Nanobody variants against a HigA family antidote protein

The target is an addiction module antidote protein of the HigA family from Chloroflexota, possibly one domain of it: MATEVFESGPVDAPVHPGEILGEELEARGLSPRELALQMGRPARAIVEIVRCRRAISPTTALDLERVLGVPARLWMNLQAFYSLDMARLRRENTA

The starting binder is a 113-residue nanobody (VHH): EVQLVESGGGVVQPGGSLRLSCVASRIIKNLDLMAWYRQTPGNQRDWLATIYADDGTNYADSVKGRFTVSRDNAKNTVYLQMNSLRPEDTALYYCRDFYRGYWGQGTLVTVSS

Computed backbone of the complex, before any changes:
């Protein structure tokens, strides 16, 4: 007789800040390119963040606050939590 | 599966108050970056308030002084106390786990006489 056990699963996997930014843009009907234009930034920089290939820098967080109204502090906290959680997971996976 | 559930919306007169609740699923281990948004018909969702791990808060200018976000970690719940409500506060209110990207399904607030 087998007992089915549900564990806390992949919901602990860190979500890259780019996924959060992407969802924010979808909710607003904005493309990464349109956001970059409003920020006065190269489209590549924003596209790379949304594709989860670039971190959100303090300068980018300030521009996001200006254009989207979401506080830079919130973006920087999100980036910090992600970076720390990824570092922890890498250490656990190498043990 | 629904990870965040808002409640407490309803119909209220101008000048009135409501308290919204956002209950997080047990799979959400902490409420360190939680935010409230609202959306009126035909418009984008607008950020309203955030509560941080250290209990610090930020508010949009449109609600500062009238709305207060708070957190009860023991109940896995975030609150939005809304005072001095105005007709322009009529909207669907969402909570968001900003770190994990989850949205709630929203709770409707209608401010009308």
């Amino acid at each position: 007789m087998a007992t089915e056990v549900f564990e806390s699963g992949p919901v602990d996997a860190p979500v890259h800040p780019g996924e959060i930014l992407g969802e924010e843009l979808e909710a607003r009907g904005l493309s990464p390119r349109e956001l970059a234009l409003q920020m006065g930034r190269p489209a590549r920089a924003i596209v790379e963040i949304v594709r989860c290939r670039r971190a959100i820098s303090p300068t980018t967080a300030l521009d996001l606050e200006r254009v989207l109204g979401v506080p830079a502090r919130l973006w920087m906290n999100l980036q910090a939590f992600y970076s720390l959680d990824m570092a922890r997971l890498r250490r656990e996976n190498t043990a | 599966e629904v990870q965040l559930v808002e409640s407490g919306g309803g119909v209220v007169q101008p000048g009135g108050s409501l308290r919204l609740s956002c209950v997080a699923s047990r799979i959400i281990k902490n409420l360190d970056l939680m935010a409230w948004y609202r959306q009126t018909p035909g418009n984008q969702r607008d950020w309203l308030a955030t509560i941080y791990a250290d209990d610090g808060t930020n508010y949009a200018d449109s609600v500062k002084g009238r709305f207060t976000v708070s957190r009860d970690n023991a109940k896995n719940t975030v609150y939005l106390q809304m005072n001095s409500l105005r007709p322009e506060d009529t909207a669907l209110y969402y909570c968001r786990d900003f770190y994990r990207g989850y949205w709630g399904q929203g709770t409707l607030v209608t401010v009308s006489s």

The site is mostly helical. Target I20, P71, L74, L78 and F81 offer nonpolar surface, accompanied by acidic E23, E24 and D85 and basic R73 and R88. Numbering is sequential along each chain and follows no antibody scheme.

All structures are modelled, and each swap's effect on binding is computed rather than measured. Each variant is compared with the parent sequence, the best design at that point.

With K29R+F98L+G101S, predicted affinity decreases. In CDR3, F98 lies against target I20, L74, W75 and L78, whereas the smaller leucine only grazes this patch. Binder R29 brushes target V11, and S101 meets target V15. The nanobody shifts, gaining a salt bridge from R100 to target D85 but losing the hydrogen bond from Y37 to target E24. Poorer nonpolar packing is a plausible cause, though no swap is isolated.

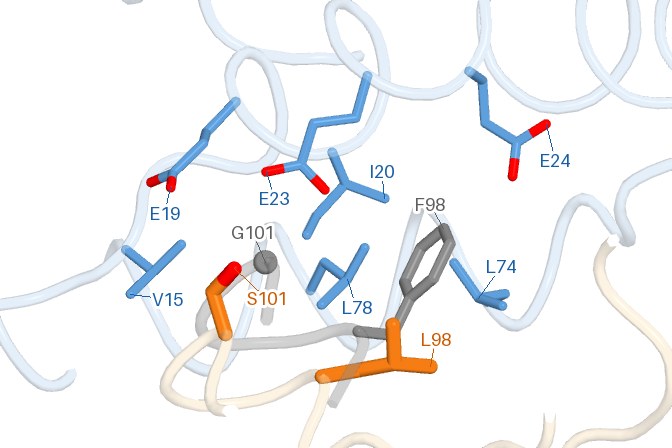
F98L and G101S near target V15, I20, E23, L74 and L78, with old side chains gray, new ones orange and target residues blue. Here and below, any dashes link polar atoms that lie close in one sampled model; some don't hold up in repeat predictions, and the text doesn't count them.

L33W sends computed binding sharply down. The CDR1 leucine nestles among target L74, N77, L78 and F81, and with tryptophan the complex cannot be modelled reliably. The double ring is probably too bulky for that space.

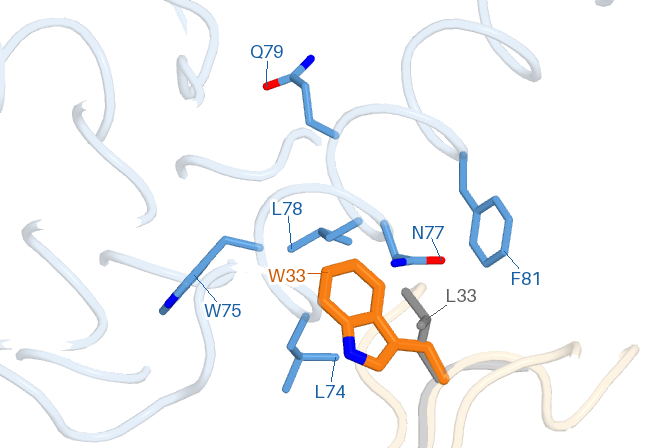
L33W laid onto the parent's pose, beside target L74, N77, L78 and F81.

The L33I+R96L+Y99A variant is expected to be a much weaker binder. Besides reshaping residue 33, it removes the charge that pairs binder R96 with target E23 and E24. It also strips away the Y99 side chain, which covers target L78 and F81 and hydrogen-bonds to D85. No dependable pose emerges, and the blame cannot be divided.

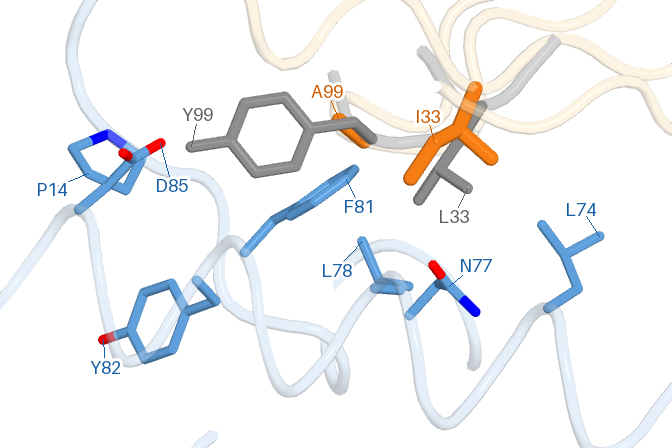
Y99A and L33I laid onto the parent's pose, with target L74, L78, F81 and D85.

Predicted affinity decreases with Y102L. This CDR3 tyrosine only skims target V11, and leucine makes no lasting contact. The pose moves, separating binder T50 from target L74 and binder F98 from target W75. The tyrosine may help position its loop, since its own contact explains little.

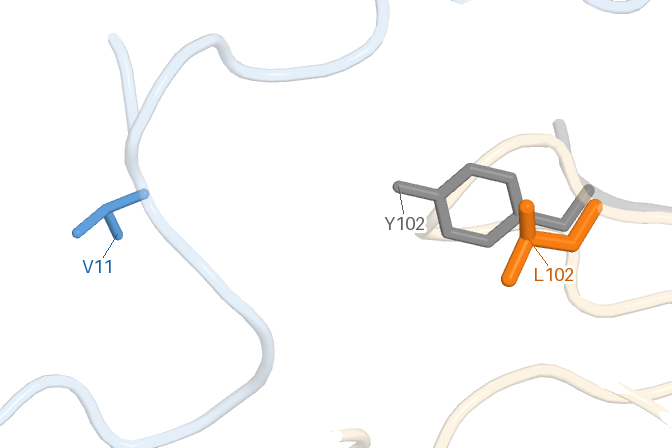
Y102L next to target V11.

For I27V+L33I+Y52L, computed binding goes down. Binder residue 27 lets go of target V11, and I33 retains only target F81. In CDR2, Y52 rests on target R73, L74 and N77 and hydrogen-bonds to the L74 backbone, while leucine, lacking a hydroxyl, just reaches N77. The salt bridge from binder D54 to target R73 also disappears. Any of these losses could contribute.

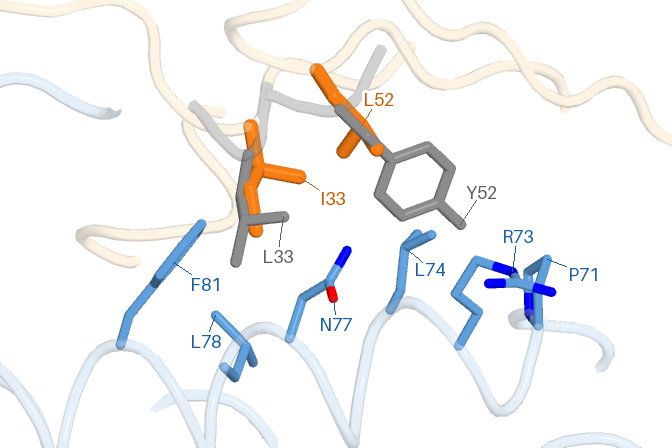
L33I and Y52L among target R73, L74, N77, L78 and F81.

Y52V alone gives what is expected to be a weaker binder. Valine makes only glancing contact with target R73, L74 and N77 and cannot supply the hydrogen bond. As the pose shifts, binder D32 also leaves target F81. This suggests that tyrosine's reach, its hydroxyl or both matter here.

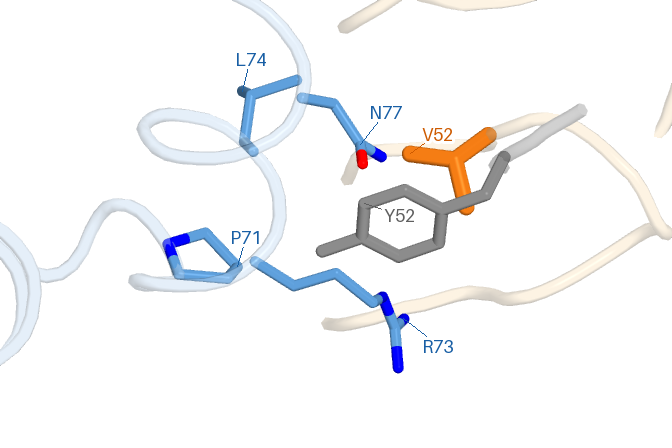
Y52V with target P71, R73, L74 and N77.

With R96V, predicted affinity decreases steeply. A short, neutral side chain cannot replace the CDR3 arginine's salt bridges to target E23 and E24, and the nanobody's placement becomes uncertain. Charge pairing with this acidic patch appears to help anchor it.

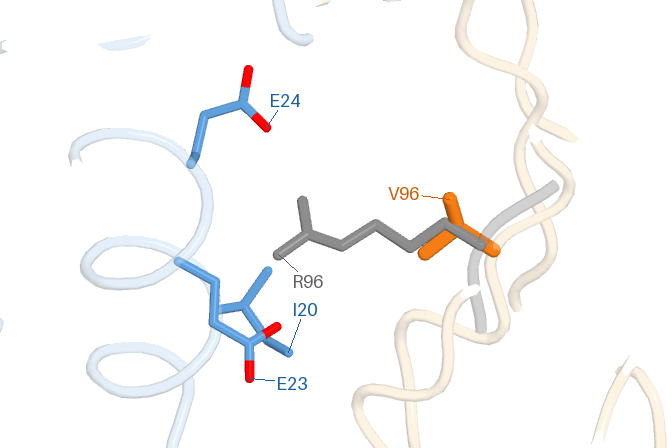
R96V facing target I20, E23 and E24.

Computed binding goes down for K29H+D32G+A53G. Binder H29 picks up a faint contact with target V5, but the glycines give up target F81, which D32 leans on and A53 lightly touches. Binder F98 also loses target W75. Less cover for F81 or more flexible loops could be responsible.

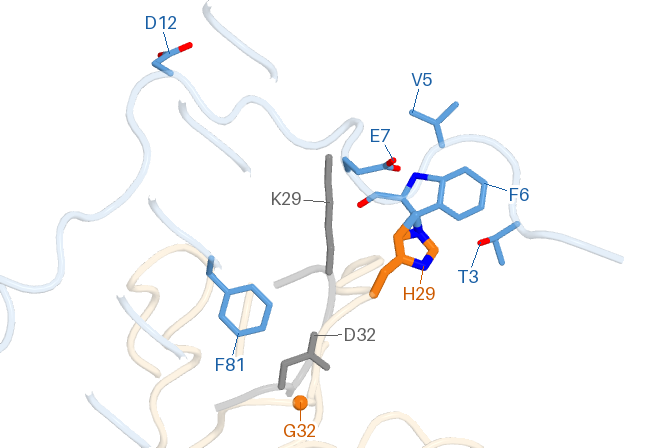
K29H and D32G with target V5, F6, E7 and F81.

K29H+R96S+F98I is expected to make the nanobody a weaker binder. Neither H29 nor S96 holds the target steadily, so the salt bridges to target E23 and E24 are gone. I98 keeps target I20, L74 and L78 but not W75. Elsewhere, binder Y99 gains target V15, while binder Y37 and T50 lose their hold. The missing charge is a likely cost, although the contacts do not establish why this variant fares less badly than R96V.

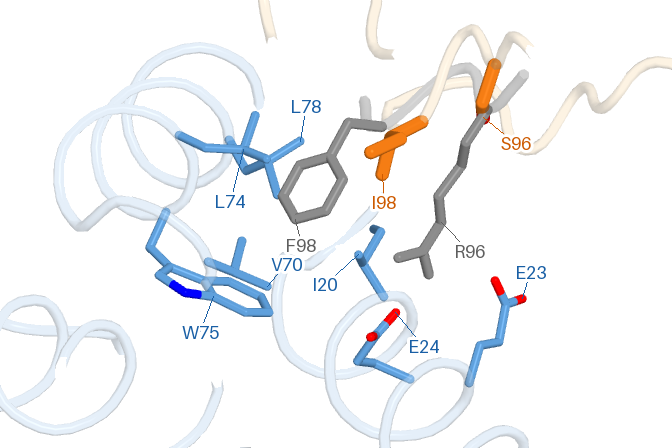
F98I and R96S near target I20, E23, E24, L74, W75 and L78.

With N30R+A53D+Y99R, predicted affinity increases, and this variant becomes the parent sequence. In CDR3, R99 replaces tyrosine's hydrogen bond to target D85 with a salt bridge, stays against target F81 and trades target L78 for V11. Binder R30 and D53 have no stable partners on the target. The pose adjusts, moving framework Q44 from target R28 to A27 and parting framework Y37 from target E24. The new charge pair may outweigh repulsion from nearby target R88, but the gain belongs to the three swaps together.

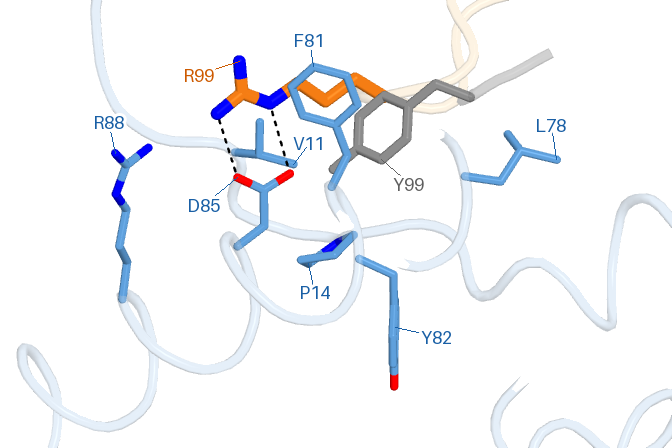
Y99R with target V11, L78, F81, D85 and R88.

I27R+Y52Q+R96E brings computed binding down from that of the new parent sequence. Binder residue 27 drops its light contact with target F6, E7 and S8. Q52 hydrogen-bonds to target N77 but lacks tyrosine's packing, and E96 cannot pair with target E23, which carries the same charge. In the shifted pose, binder D54 loses target R73, while framework R45 forms a salt bridge with target E24 that may partly offset the damage.

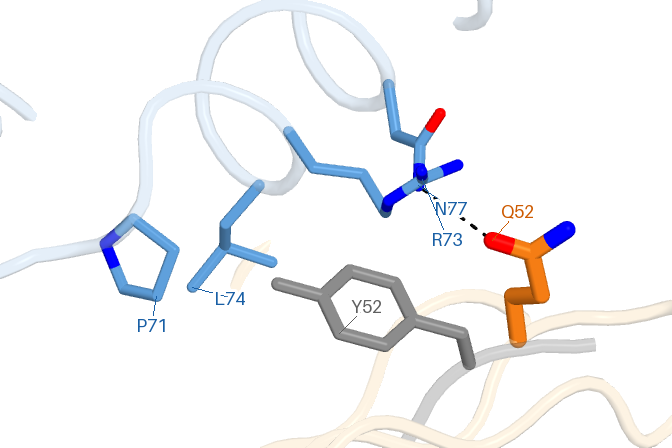
Y52Q beside target P71, R73, L74 and N77.

Predicted affinity decreases greatly with F98P. Phenylalanine spans target I20, L74 and L78 in this parent sequence, and proline reaches only L78. Binder L33 also slips off target N77. Proline offers less nonpolar surface and restricts the backbone, so it may distort CDR3 as well.

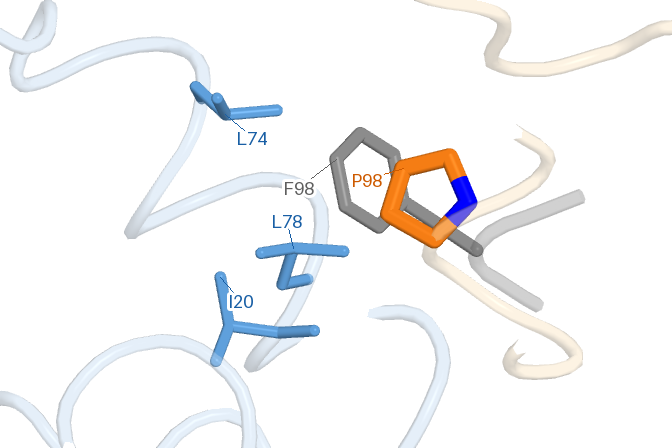
F98P with target I20, L74 and L78.

A far weaker binder is expected from D54E+N58L+R99M. E54 keeps the negative charge yet loses the salt bridge to target R73, and neutral M99 stays on target F81 without pairing with D85. L58 adds target L74 to its contact with P71. The nanobody moves, restoring R96's bridge to target E24 but breaking Y52's hydrogen bond to the target backbone. The gains apparently fail to repay the lost polar contacts.

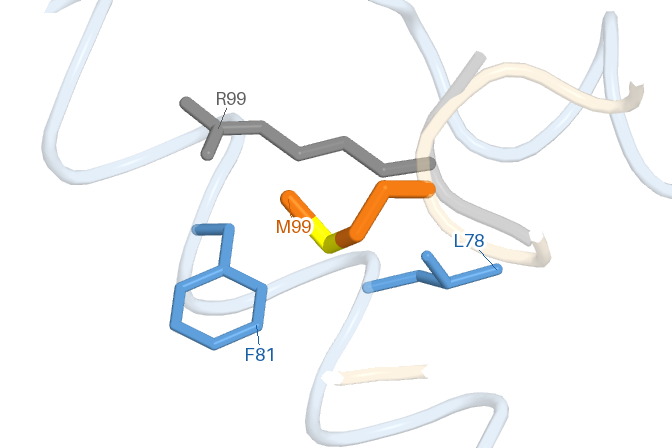
R99M near target L78 and F81, with the old binder laid onto the new pose.

For R26Y+L33F+F98T, computed binding goes down a long way. The variant has no trustworthy pose, so only the old contacts offer clues. Binder R26 has no steady partner, whereas L33 and F98 both meet target L74 and L78. Crowding at 33, as suspected with tryptophan, and a small polar residue at 98 are both possible causes.

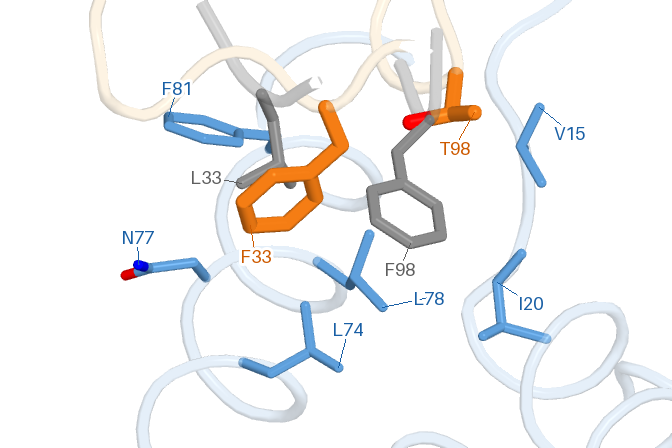
L33F and F98T laid onto the parent's pose, with target I20, L74, N77, L78 and F81.

F98M is expected to give a stronger binder, and the swap joins the parent sequence. Methionine lies against the same target residues as phenylalanine, I20, L74 and L78, while binder R99 loses target V11. The contacts alone do not explain the gain. A long, flexible nonpolar chain may simply fit this surface more comfortably than a rigid ring.

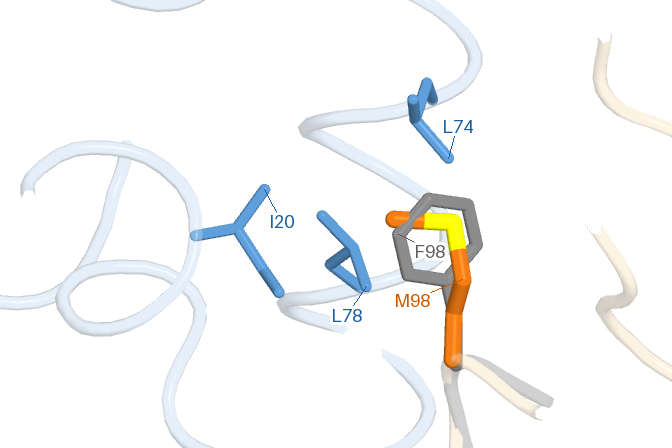
F98M with target I20, L74 and L78.

Computed binding goes up with T50Y, which is also kept. The CDR2 threonine hardly reaches target L74, but tyrosine settles against both P71 and L74, and framework W47 gains target V70. In exchange, binder M98 loses target L74 and L78, and binder L33 loses target N77. The larger side chain seems to cover nonpolar surface that threonine leaves underused.

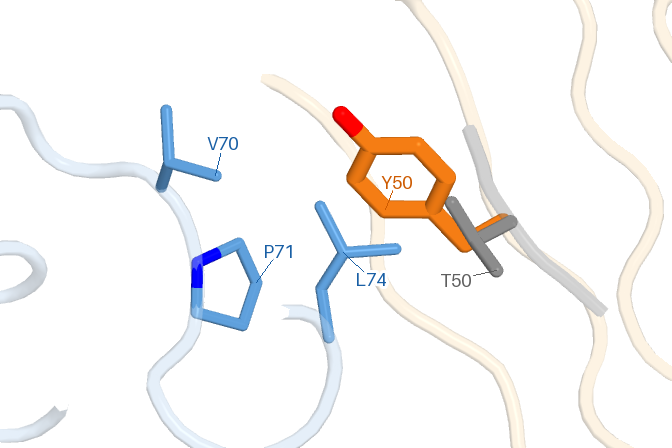
T50Y against target V70, P71 and L74.

The best design overall carries N30R+T50Y+A53D+F98M+Y99R, has a confidently modelled interface and is expected to be a much stronger binder than the start: EVQLVESGGGVVQPGGSLRLSCVASRIIKRLDLMAWYRQTPGNQRDWLAYIYDDDGTNYADSVKGRFTVSRDNAKNTVYLQMNSLRPEDTALYYCRDMRRGYWGQGTLVTVSS

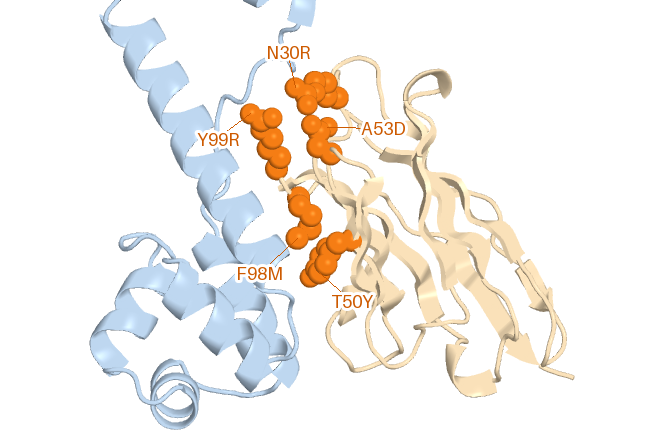
The whole final complex, with the target pale blue, the binder pale orange and side chains that differ from the start as orange spheres.

The predictions favor a binder that covers the target's nonpolar surface and pairs with the charges around it. For packing, they favor leucine at binder position 33 against target L74, L78 and F81, tyrosine at 50 over target P71 and L74, and tyrosine at 52, which also hydrogen-bonds to the target backbone. Binder position 98, beside target I20, suits a sizeable nonpolar side chain, with methionine ahead of phenylalanine. The favored charge pairs are binder R96 with target E23, binder D54 with target R73 and binder R99 with target D85, although only position 96 among these is tested alone.

The predictions argue against bulky aromatics at binder position 33, smaller replacements for Y52, removing the positive charge at 96 and placing proline at 98. They also favor keeping binder Y102 over leucine, even though it sits at the edge of the interface.